# Minibinder variants against a DUF86 domain-containing protein

The target was a DUF86 domain-containing protein from Oceanospirillales. Its binding site was mostly helical, with an acidic stretch, a hydrophobic patch beside a histidine and a lysine, and a short adjoining loop.

Target sequence: MTSTTILEATEKLDQFIHVLDDLYWESSQMEHKDILHNLARNLTDELIELHKVSIQDGHFKYEPISEQLRTISPQLAWLGDNLSMVARRTRTFSDAQPMVREIQMLIN

Starting minibinder, 74 residues: MSEREIYEKLLEAFRRLGIENVSVRDLKIAAIAAKDIVESGRDGPYYALVRAGDDRYRVYLYREEDGIRIEVRR

Folding the sequences together gives this model.
Amino acid sequence: MTSTTILEATEKLDQFIHVLDDLYWESSQMEHKDILHNLARNLTDELIELHKVSIQDGHFKYEPISEQLRTISPQLAWLGDNLSMVARRTRTFSDAQPMVREIQMLIN
Amino acid sequence: MSEREIYEKLLEAFRRLGIENVSVRDLKIAAIAAKDIVESGRDGPYYALVRAGDDRYRVYLYREEDGIRIEVRR
């Protein structure tokens, strides 16, 4: 079962955006910060769209709404491959690692 | 209703419950969504997620004739 509901997607996106904020402040390189910022911006736009879905419809299968969401797949893949260089705290790394994969599957 | 007015209404709802350290980012996201809901005329209910400190709250949004009604739940 790989189907995610709109409500579940909303929760996952919200959690990941907050983790991206943690990663942003822990990262030391501007190139990493730029990637994290772009990821957060595009995922926030998607979250705004999901907040406009009625609670009654939240059980339907999630499908990406924003056209721009496709553009972040390479940067999200980069983050997954380089997470150990970006996350300085073990806790942040442990939180982020499964979420990157979840979001990759969610927006594909 | 303006995004600013909705933001202030959201913040006041948290203040009335004694909830401090409310995420400005989450309030802004909720206000943007709520403004679009009001302008679209779509019926609810809707909800947004707003963090305050270590806690996460569900903010229910109900479109009404003259604006939006807000209920904060944990």

All structures and outcomes here were computed rather than measured, so they remain plausible but untested predictions.

At the start, the binder's second helix laid Ile29 and Ile32 over the patch around target Ile48, while its Asp36 and Ile37 met target Lys52. The binder's first strand ran from the target loop at Ile55, past His51, to the acidic Glu11 and Asp14. Each change below was made to the binder, on the running best.

## Gly67Glu

With Gly67Glu, the predicted interaction was essentially undisturbed. This position in the third strand made no lasting contact with the target as either glycine or glutamate, so the added charge presumably had nothing to act on. The starting design remained the running best.

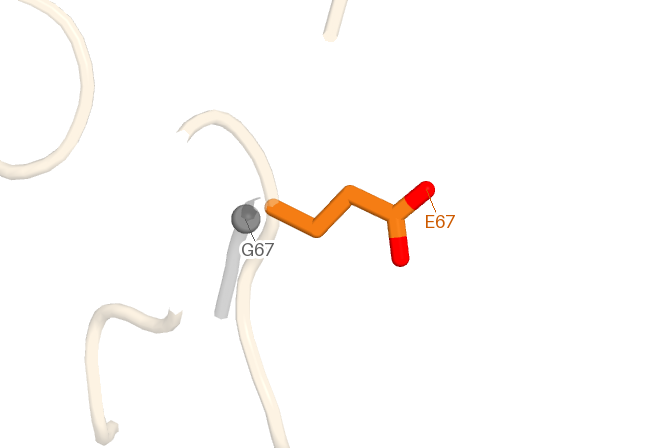
Gly67Glu, with the old side chain gray and the new one orange; target residues, blue in the close-ups, are too distant to appear here. Dashes in these pictures mark polar contacts in a single prediction; the text follows the consensus of the predictions, so the two can differ.

## Gly44Tyr

The Gly44Tyr variant was predicted to bind the target far worse. Gly44, in the first strand, had only grazed target Ser54 and Gln56, and with tyrosine the binder could not be placed reliably. The position may need glycine's small size or backbone freedom, though the contacts did not settle this. Glycine stayed.

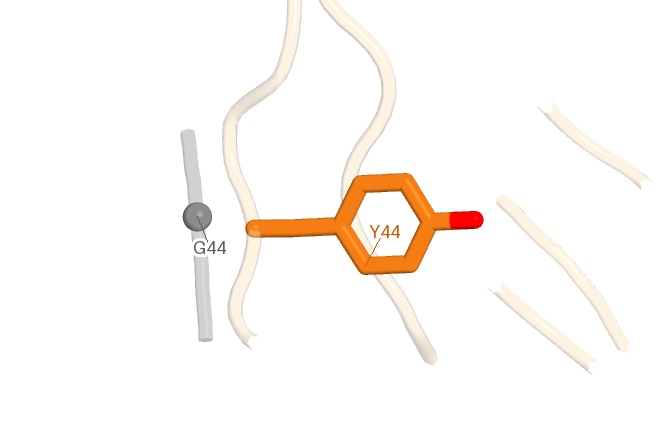
Gly44Tyr, with no target residue near enough to be drawn.

## Ile29Phe

When Ile29Phe was modeled, the complex with the target was destabilized. Ile29 had reached from the second helix to target Thr44, Leu47 and Ile48, whereas the variant had no well-defined docking. Phenylalanine is also hydrophobic, so the likely problem was the fit of its broad, rigid ring. The change was dropped.

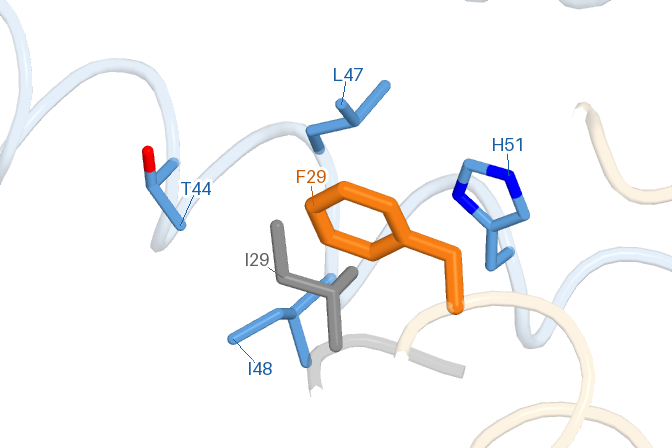
Ile29Phe beside target Thr44, Leu47, Ile48 and His51.

## Ala48Glu

The predicted grip of the Ala48Glu variant on the target loosened sharply. The alanine methyl, on the first strand, had rested against target His51, and with glutamate the binder's position became uncertain. A long, charged side chain probably could not fit there while staying solvated. Alanine was retained.

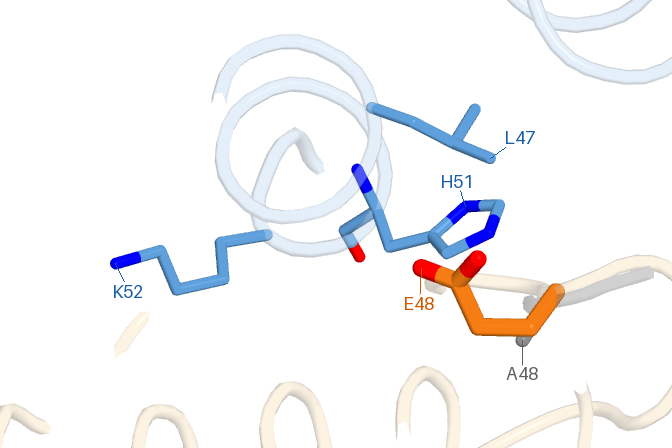
Ala48Glu laid onto the earlier design's pose, with target Leu47, His51 and Lys52.

## Ala48Ser

Applied to the running best, Ala48Ser was about binding-neutral in the model. Serine sat against target His51 just as alanine had. Taken with the glutamate result, this suggested that the position tolerated some polarity in a small, uncharged side chain. With no clear gain, the change was not kept.

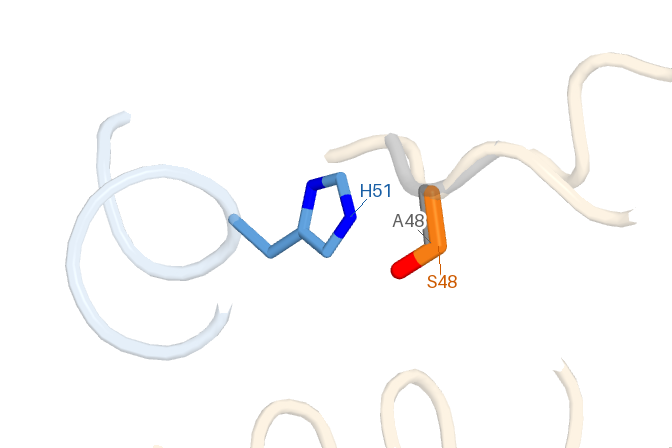
Ala48Ser beside target His51.

## Ile37Gln

Due to Ile37Gln, the predicted interaction was undermined. Ile37, on the second helix, had leaned against target Lys52, and the glutamine variant gave no dependable arrangement. Lysine carries a long hydrocarbon stem beneath its charge, which a nonpolar neighbor probably covered better than an amide could. The starting design stood.

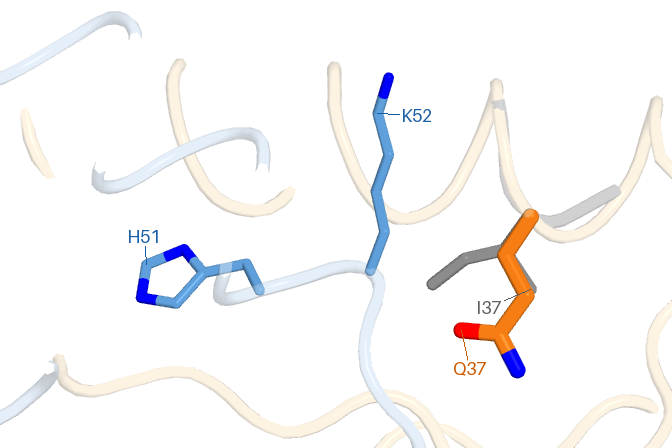
Ile37Gln with target His51 and Lys52.

## Ile32Arg

The Ile32Arg variant was predicted to bind the target far better. Both residues lay against target Ile48 from the second helix, and arginine formed no steady salt bridge. Elsewhere, binder Pro45 gained a backbone hydrogen bond with target Ser54.

Arginine's stem may have preserved the nonpolar contact while its charged tip faced water, but the contacts did not fully explain so large a gain. This variant became the running best.

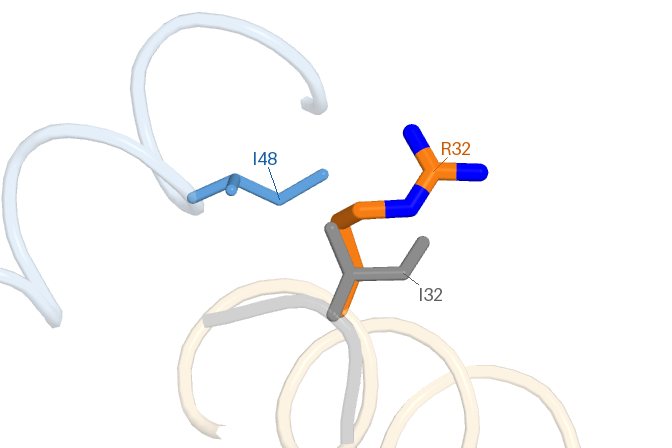
Ile32Arg beside target Ile48.

## Tyr47Arg

When Tyr47Arg was modeled, the complex was stabilized. On the first strand, tyrosine had touched target Leu7 and Ile55 and made a backbone hydrogen bond with target His51. Arginine kept only the Ile55 contact but added a salt bridge to target Glu11. Meanwhile, binder Arg58 lost its own bridge to Glu11, and binder Leu49 lost contact with target Thr10.

A flexible, positive side chain plausibly suited this acidic surface, although Glu11 had in effect swapped partners. The change was carried forward with Ile32Arg.

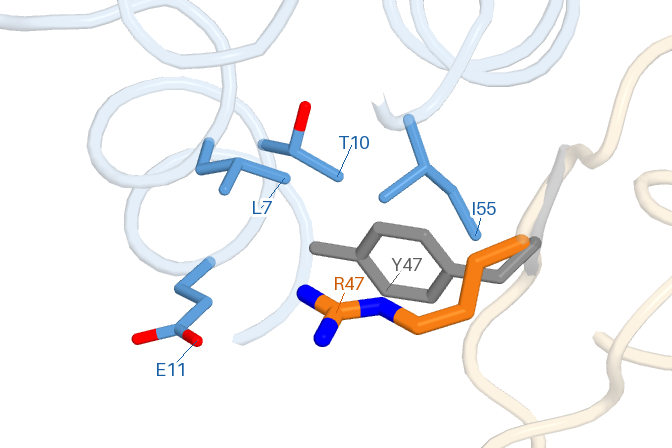
Tyr47Arg with target Leu7, Thr10, Glu11 and Ile55.

## Ile29Leu

The modeled grip of the Ile29Leu variant loosened greatly. Where isoleucine had fitted against target Thr44, Leu47 and Ile48, leucine left the binder without a convincing placement. The two are isomers that branch at different carbons, so this result, like the phenylalanine one, pointed to shape mattering beyond hydrophobicity. Isoleucine stayed.

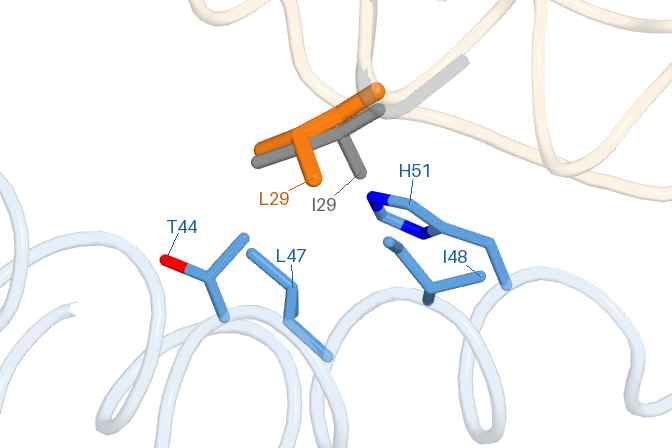
Ile29Leu with target Thr44, Leu47, Ile48 and His51.

## Tyr46Leu

Applied to the running best, Tyr46Leu strongly disfavored predicted binding. This first-strand tyrosine had spread across target Lys52, Val53 and Ser54, where the helix gives way to the loop. No reliable complex emerged with leucine, which probably lacked the reach and flat face to cover that junction. The change was discarded.

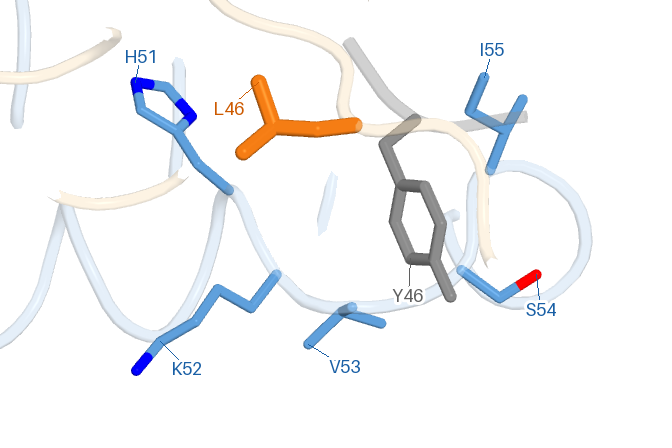
Tyr46Leu with target His51, Lys52, Val53, Ser54 and Ile55.

## Asp36Ser

Due to Asp36Ser, the computed interaction was severely undermined. Asp36, on the second helix, had lain against target Lys52 and formed a salt bridge with it. Serine still touched the lysine and made a hydrogen bond to it, which suggested that a neutral polar contact was a poor substitute for the charge pair. Aspartate was retained.

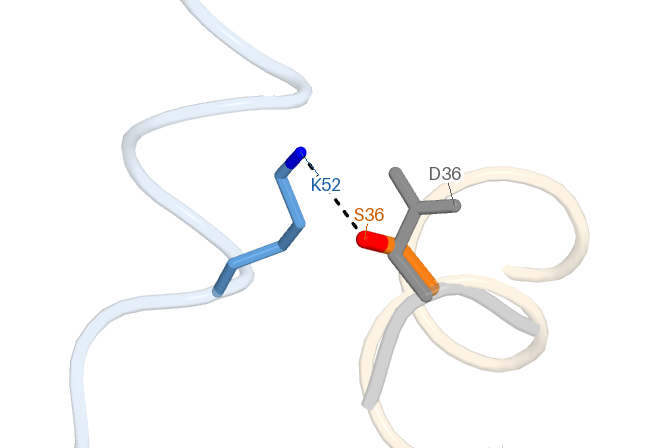
Asp36Ser beside target Lys52.

## Pro45Val

The Pro45Val variant was predicted to bind the target better. Like proline, valine nestled against target Ile55 and shared a backbone-to-backbone hydrogen bond with it. The hydrogen bond to target Ser54 disappeared, as did the contacts of binder Arg47 and Tyr60 with Ile55.

The contacts therefore did not explain the gain. Valine favors extended backbone and may simply have suited the first strand better than proline. It joined the two arginines in the running best.

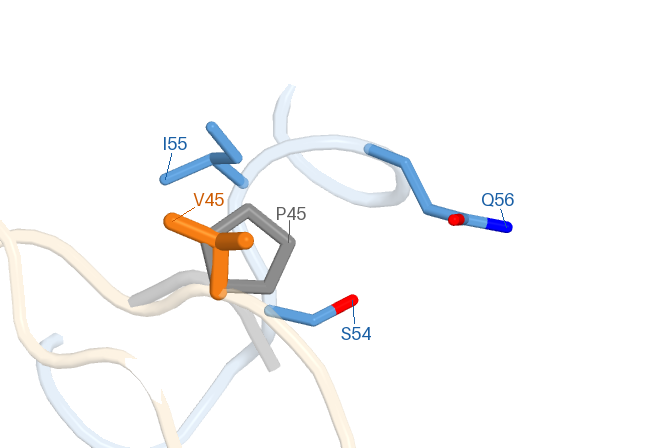
Pro45Val with target Ser54, Ile55 and Gln56.

## Ala33Leu

When Ala33Leu was modeled, the complex was greatly destabilized. Ala33, on the second helix, had only brushed target Ile48, His51 and Lys52, and the leucine variant found no clear seat on the target. Light contact need not mean spare room, and the larger side chain probably held the helices apart. Alanine stayed.

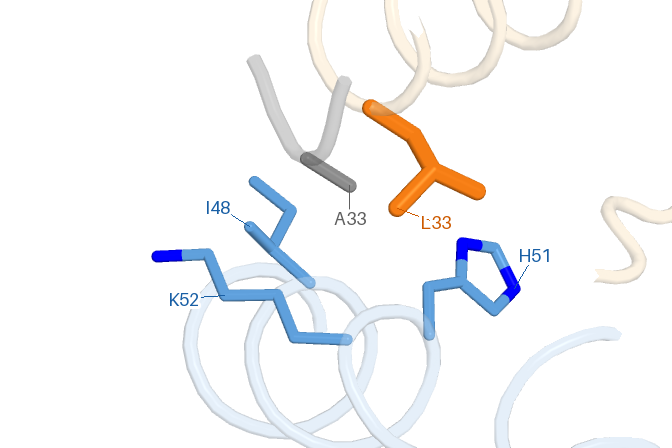
Ala33Leu with target Ile48, His51 and Lys52.

## Leu10Ile

The predicted grip of the Leu10Ile variant neither tightened nor loosened appreciably. Neither residue, on the first helix, kept any contact with the target. The salt bridge from binder Arg47 to target Glu11 was lost at no evident cost, hinting that it was dispensable. The running best was unchanged.

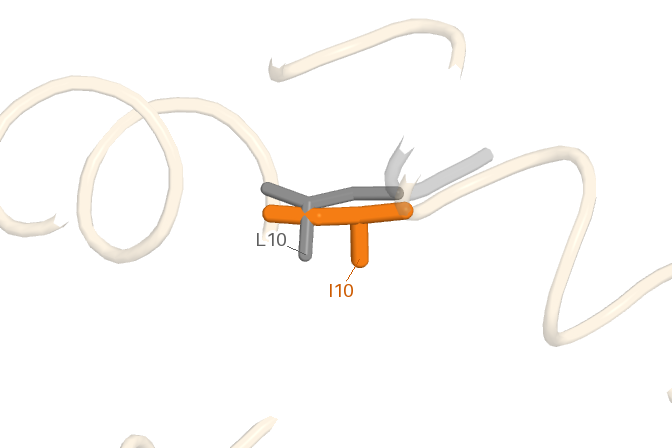
Leu10Ile, with no target residue near enough to be drawn.

## Asp36Leu

Applied to the running best, Asp36Leu heavily disfavored binding in the model. Leucine could not reproduce the salt bridge to target Lys52, and the binder's placement became unreliable. A polar and a nonpolar replacement had now both fared far worse, strengthening the inference that the negative charge mattered. The change was dropped.

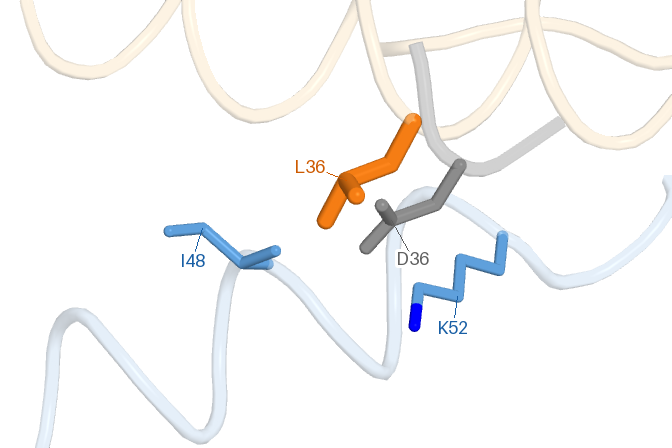
Asp36Leu with target Ile48 and Lys52.

## Arg47Lys

With Arg47Lys, the predicted interaction was largely undisturbed. Arginine had bridged to target Glu11, whereas lysine merely skimmed target Leu7, His51 and Ile55. The earlier gain over tyrosine thus probably did not depend on that particular bridge, and may have come from general charge complementarity or from removing the ring. Arginine was kept.

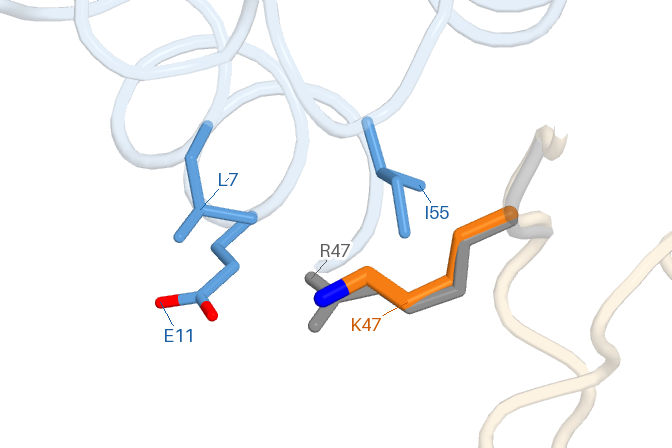
Arg47Lys with target Leu7, Glu11 and Ile55.

## Ala33Phe

The Ala33Phe variant was predicted to bind the target far worse. Alanine had sat lightly by target Ile48, His51 and Lys52, but the variant adopted a different pose, with phenylalanine against target Met30, Asp34 and His37. As with leucine, the original interface seemed to have no room for the bulk. The change was not kept.

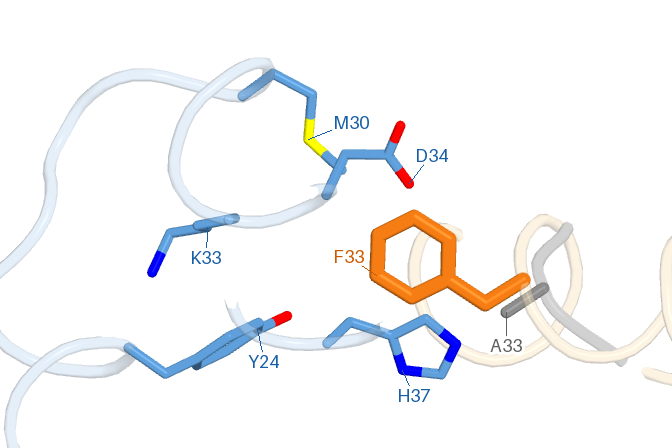
Ala33Phe, with the earlier binder laid onto the variant's pose, and target Tyr24, Met30, Lys33, Asp34 and His37.

## Ile32Arg+Pro45Val+Tyr47Arg

The best design overall carried Ile32Arg+Pro45Val+Tyr47Arg. It was predicted to bind far better than the start, and its interface was modeled with confidence.

Final sequence: MSEREIYEKLLEAFRRLGIENVSVRDLKIAARAAKDIVESGRDGVYRALVRAGDDRYRVYLYREEDGIRIEVRR

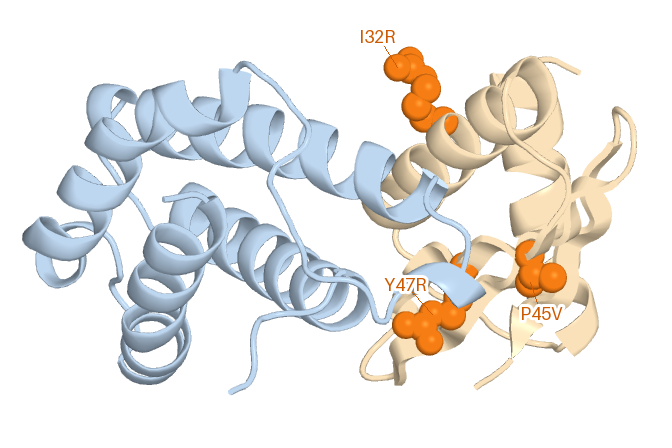
The final complex, with the target pale blue, the binder pale orange and the side chains of Ile32Arg+Pro45Val+Tyr47Arg as orange spheres.

## What this target wants from a binder

The predictions favored a close fit around target Ile48, His51 and Lys52. On the binder's second helix, that meant isoleucine at 29, arginine at 32 and a small alanine at 33. Target Lys52 was best met by a negative charge at binder position 36 and a nonpolar side chain at 37.

On the binder's first strand, they favored glycine at 44, valine at 45 and tyrosine at 46 along the target loop, followed by arginine or lysine at 47 and alanine or serine at 48. Binder Arg25, Arg51 and Arg56 paired with target Asp21, Asp14 and Glu11, respectively, in both the starting and final designs, though none was varied.

The changes to avoid, by these predictions, were added bulk at binder positions 33, 44 or 48, a different hydrophobic shape at 29, an amide at 37, and loss of the charge at 36 or the ring at 46.